User: The target is a tail assembly chaperone, or possibly one domain of it. Its site is mostly helical, with some loop residues, and the binder is a nanobody.

Target: MAKSFKIQLNPTFQSAVEIPRVGGDPMRVTFTFKAFDRLAMARIFDKWKEQGEEMLKQMREDTENDNPWSMEKLTTKEIELQASQLKDVVDGWGFSDEFNDENIEALVGTAVSVTDAIMEQYHEAYARARKGN

Starting nanobody: EVQLQASGGGFVQPGGSLRLSCAASGAIKNPYFTGWFRQAPGKEREFVSAIFLDGKISHYYADSVKGRFTISRDNSKNTVYLQMNSLRAEDTATYYCAWLGQNRNGIPTVYWGQGTQVTVSS

How do they meet?

Expert: All structures and binding outcomes here are computed from models, not measured. Numbering runs sequentially along each chain, without an antibody scheme. The binder's CDR1 and CDR2 lie against target G52 to T63, its framework covers target P68, M71 and L74, and CDR3 reaches target W48, E78 to Q85, and T115 to H123. This design is the current lead.

User: Does F33L+Q102T bind more tightly than the current lead?

Expert: No, predicted binding is weaker. Binder L33 touches target M59 as the phenylalanine does, but T102 gives up a faint contact with target W48 and K49. Binder N105 also loses its hydrogen bond to target D116. Either mutation could be responsible.

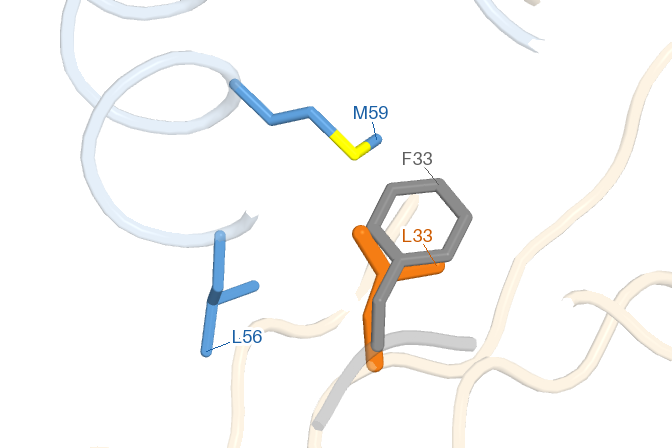
F33L near target L56 and M59, with the old side chain gray, the new one orange and target residues blue. Only one of the repeated predictions is pictured each time, with dashes for its possible hydrogen bonds; the description keeps to bonds found in a majority of the models.

User: How would you rate V110S: better, worse or a tie?

Expert: A predicted tie, so the lead stays. Like valine, the serine touches target L74 and bonds through its backbone to target E78. It trades packing on E78 for another hydrogen bond, perhaps an even exchange.

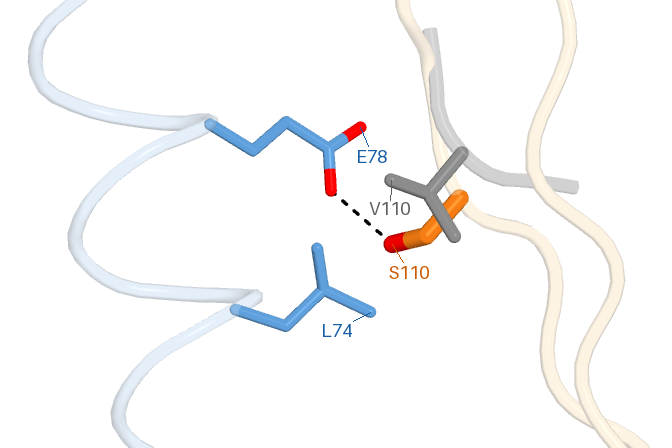
V110S beside target L74 and E78.

User: Does L100E bring stronger binding?

Expert: No, binding is expected to weaken. The leucine grazes target M55, and the glutamate grazes target L56 instead. Binder N105 loses its hydrogen bonds to target D116 and E120. A charge beside these nonpolar residues may unsettle CDR3.

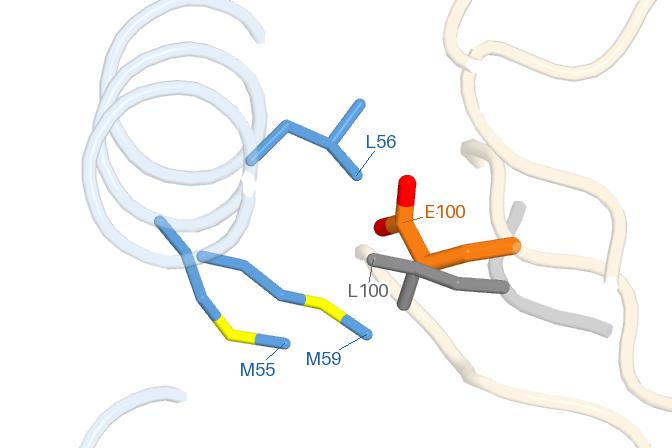
L100E near target M55, L56 and M59.

User: Is F52L+L100Q+I107R+T109V a tighter binder?

Expert: No, it is predicted to be far weaker, and the model cannot place it reliably. In the lead, binder F52 rests on target L56, M59, R60 and T63, and binder I107 on target W48, Q82, Q85, T115 and M119. Shrinking one and charging the other could be costly, but neither is tested alone.

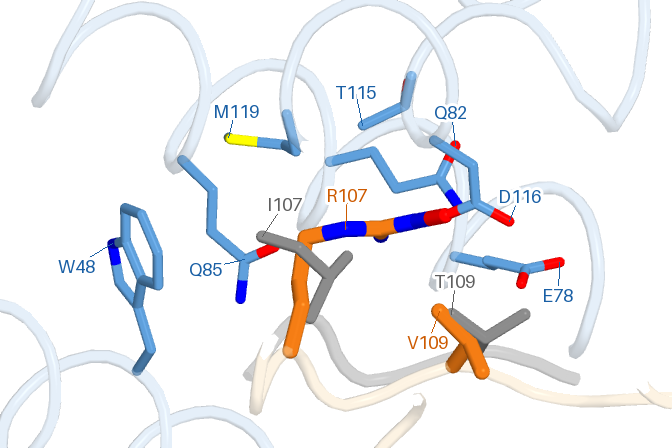
I107R and T109V amid target W48, E78, Q82, Q85 and M119.

User: Where does F52W+D54N+N105P+T109V rank?

Expert: Far worse in the predictions, with no dependable pose. The mutations remove the charge that pairs binder D54 with target R60, and the amide through which binder N105 bonds to target D116 and E120. Their separate effects are unknown.

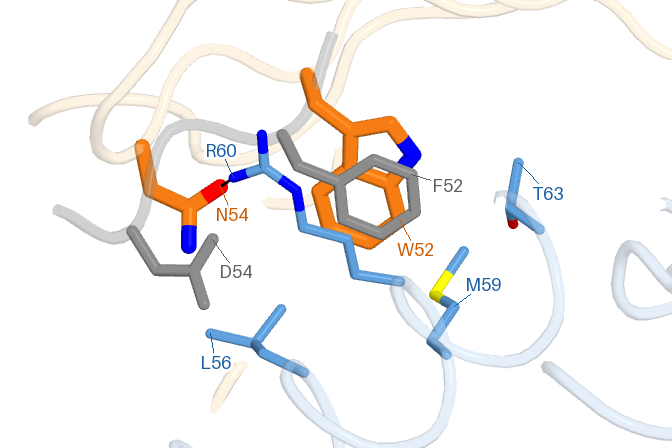
F52W and D54N by target L56, M59, R60 and T63.

User: Does Y32S+F52T strengthen binding?

Expert: No, computed binding falls sharply, and the placement is uncertain. Binder Y32 covers target G52 and L56, next to the patch under binder F52. Two small polar side chains probably leave too much of that helix uncovered.

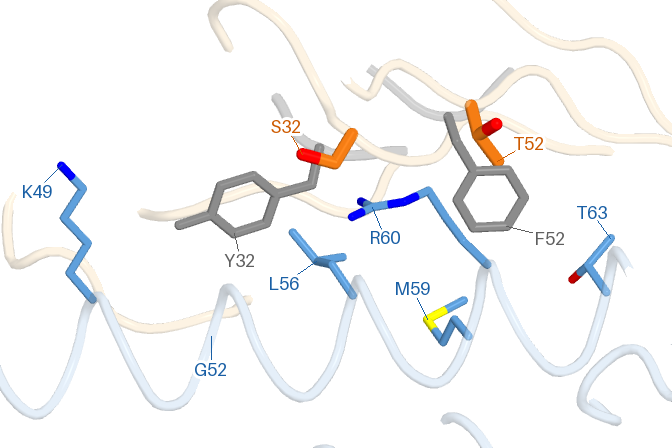
Y32S and F52T facing target G52, L56, M59 and T63.

User: Would Y32F+F52Y+L100E+R104H hold on more tightly?

Expert: No, the prediction is weaker, without a trustworthy pose. Both rings stay aromatic, but the candidate includes L100E, already unfavorable alone, and replaces the arginine that pairs with target E120. It says little about the rings themselves.

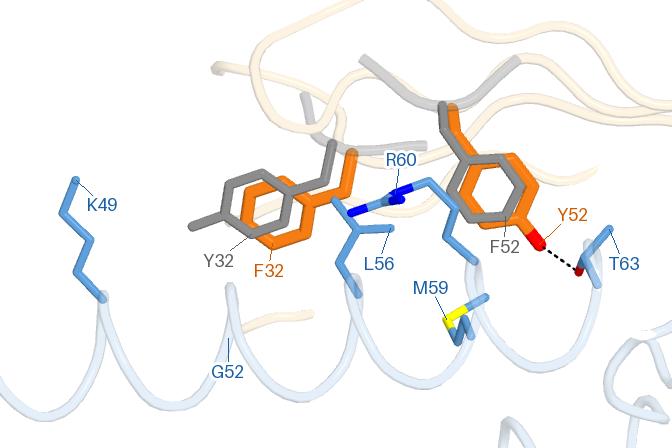
Y32F and F52Y near target G52, L56, M59 and R60.

User: What is the verdict on L100P?

Expert: Far worse, by prediction, and no convincing complex emerges. The leucine's slight contact with target M55 hardly explains that. Proline restricts the backbone and lacks an amide hydrogen, so it may distort the base of CDR3.

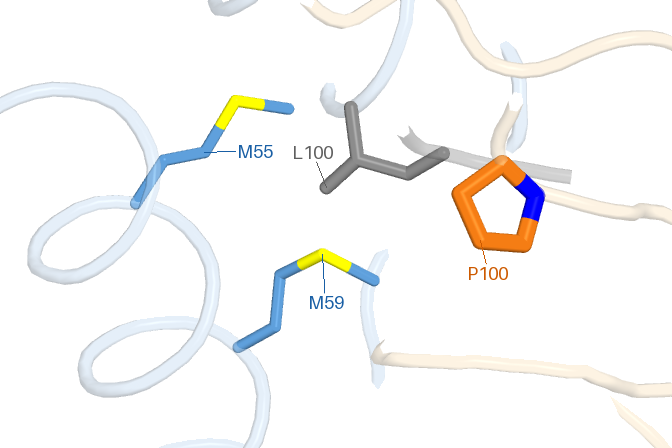
L100P beside target M55 and M59.

User: Does R104G give stronger binding?

Expert: No, predicted binding roughly matches the lead, which stays. Glycine loses the salt bridge to target E120, and binder N105 loses its hydrogen bond there too. Those links to E120 seem dispensable.

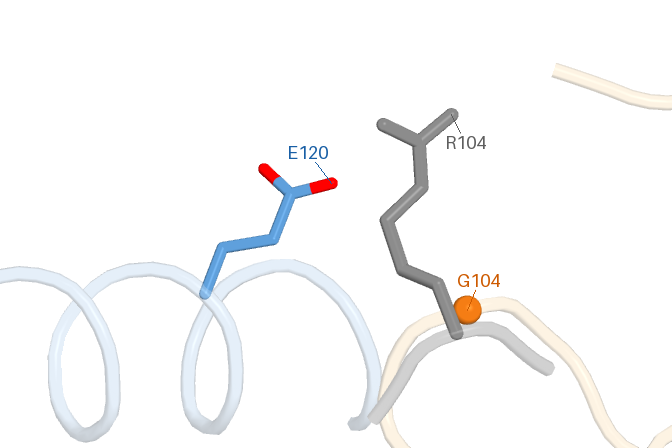
R104G near target E120.

User: Does P108F bind more tightly?

Expert: Yes, it is predicted to bind far more tightly and becomes the current lead. The proline touches target L81 and Q85, with a backbone hydrogen bond to target Q82. Phenylalanine keeps L81, reaches target K49 and G52, and bonds through its backbone to both Q82 and Q85. The ring probably fills space that glycine, having no side chain, leaves open on the target helix.

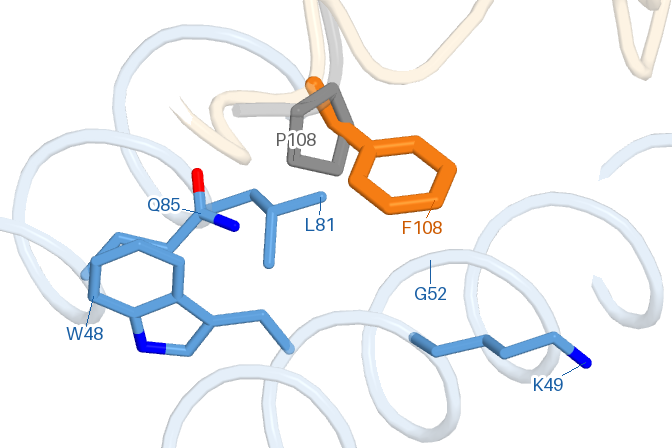
P108F among target W48, K49, G52, L81 and Q85.

User: Is Y32F+D54T+K56R+S58Q better, worse or level?

Expert: About level in the predictions, so it is not kept. Binder F32 still covers target L56 and adds G52. The salt bridge from binder D54 to target R60 goes, while binder T54, R56 and Q58 all hydrogen-bond to that arginine, the first two through backbone atoms. These exchanges may cancel out.

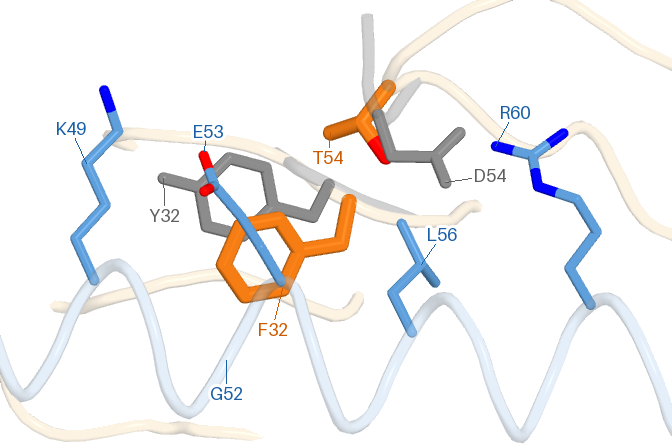
Y32F and D54T near target G52, L56 and R60.

User: Does I107L improve binding?

Expert: No, modeled binding is about the same, and isoleucine stays. Leucine keeps target Q85, T115 and M119, giving up W48 and Q82 while gaining D116. A similar nonpolar side chain apparently serves as well.

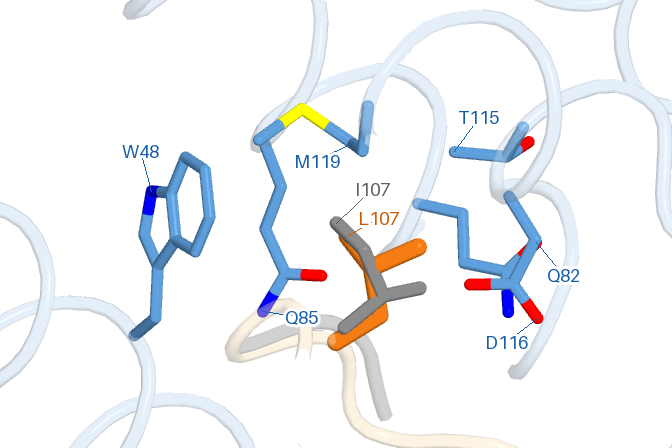
I107L among target W48, Q82, Q85, T115, D116 and M119.

User: Is Y32L+F33Y+F52M+D54N tighter than the current lead?

Expert: Yes, predicted binding is tighter, making this the new lead. Binder L32 covers target G52 as well as L56, Y33 stays on target M59, and M52 keeps the phenylalanine's contacts. Binder N54 still touches target L56 but has no salt bridge to R60. Elsewhere, binder F37 gains target S70 and L74, and binder F108 gains target W48. The whole interface may sit more snugly, though no single mutation can be credited.

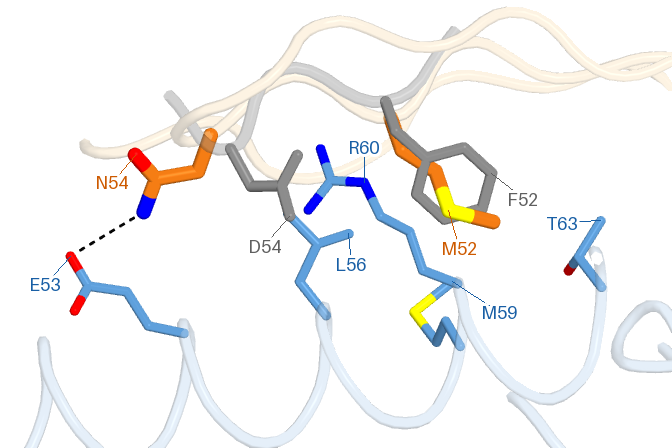
F52M and N54's mutation, D54N, against target L56, M59, R60 and T63.

User: How does L53F+L100M+R104K+F108S rate?

Expert: Worse, as predicted. Binder M100 extends from target M55 to L56 and M59, and F53 remains peripheral. However, K104 loses the salt bridge to target E120, and S108 loses target W48 and G52. Since R104G costs little, the missing ring is the likelier cause.

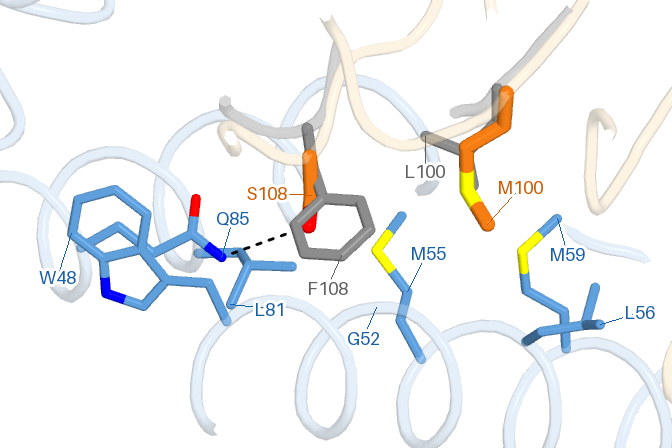
F108S and L100M near target W48, G52, M55, L81 and Q85.

User: Does T34E+T109Y bring stronger binding?

Expert: Yes, stronger binding is predicted, and it takes over as lead. Binder T109 only brushes target E78 and Q82, whereas tyrosine lies against Q82 and hydrogen-bonds to the backbone of target D116. Binder position 34 has no lasting target contact either way. That points to the tyrosine's reach, though an indirect effect of E34 remains possible.

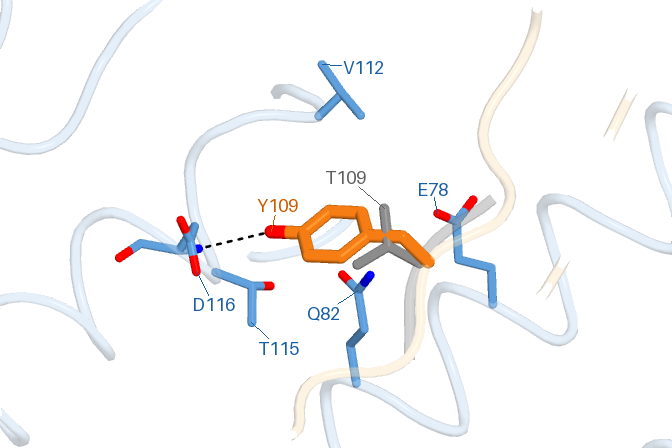
T109Y near target E78, Q82 and D116.

User: Does N103K+F108Y bind more tightly?

Expert: No, predicted binding is essentially unchanged, so the lead stands. Binder K103 turns a hydrogen bond with target D116 into a salt bridge, while binder R104 and N105 lose their bonds to target E120. Binder Y108 loses target W48 but keeps K49, G52 and L81, suggesting that either ring fits.

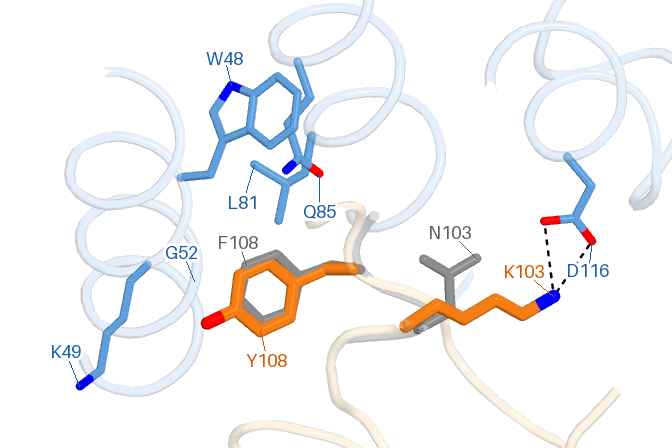
F108Y and N103K with target K49, G52, L81 and D116.

User: Better, worse or a tie for F108T?

Expert: Far worse in the model. Threonine keeps target L81 and the backbone bonds to Q82 and Q85, and adds a hydrogen bond to Q85. But it cannot reach target W48, K49 or G52. The extra bond apparently cannot replace the ring's packing.

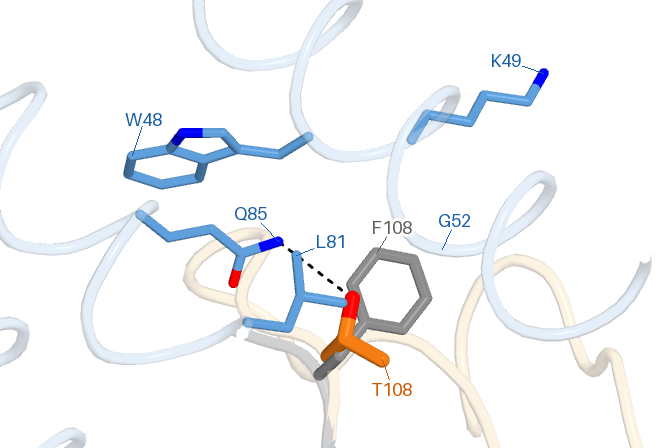
F108T among target W48, K49, G52, L81 and Q85.

User: Which design comes out best overall?

Expert: The one carrying Y32L+F33Y+T34E+F52M+D54N+P108F+T109Y. It is predicted to bind far better than the start, with a confidently modeled interface.

Final nanobody: EVQLQASGGGFVQPGGSLRLSCAASGAIKNPLYEGWFRQAPGKEREFVSAIMLNGKISHYYADSVKGRFTISRDNSKNTVYLQMNSLRAEDTATYYCAWLGQNRNGIFYVYWGQGTQVTVSS

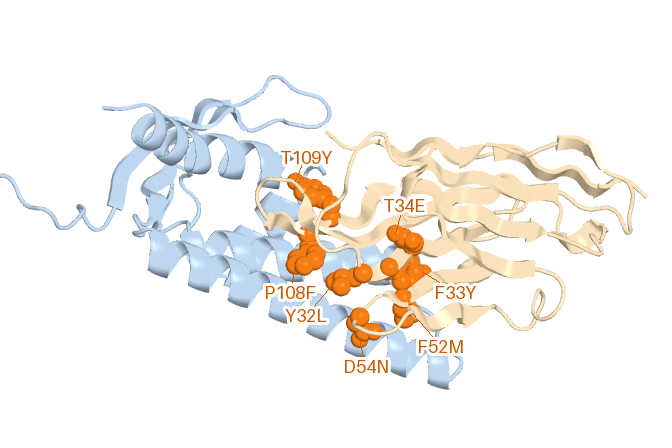
The final complex, with the target pale blue, the binder pale orange and side chains that differ from the start as orange spheres.

User: What does this target want from a binder?

Expert: Most clearly, the predictions favor an aromatic ring at binder position 108, reaching target K49, G52 and L81. They also favor isoleucine or leucine at binder 107 against target T115 and M119, and probably tyrosine at binder 109 across target Q82 toward D116.

On target G52 to T63, they favor sizable, largely nonpolar side chains at binder 32, 33 and 52. Leucine, tyrosine and methionine do best, though only tested together. Binder N105 bonds to target D116 in every lead, and the framework covers target P68, M71 and L74.

Salt bridges to target R60 and E120 appear optional. The predictions argue against small polar residues at binder 108, small polar residues at 32 and 52 together, and glutamate or proline in place of binder L100.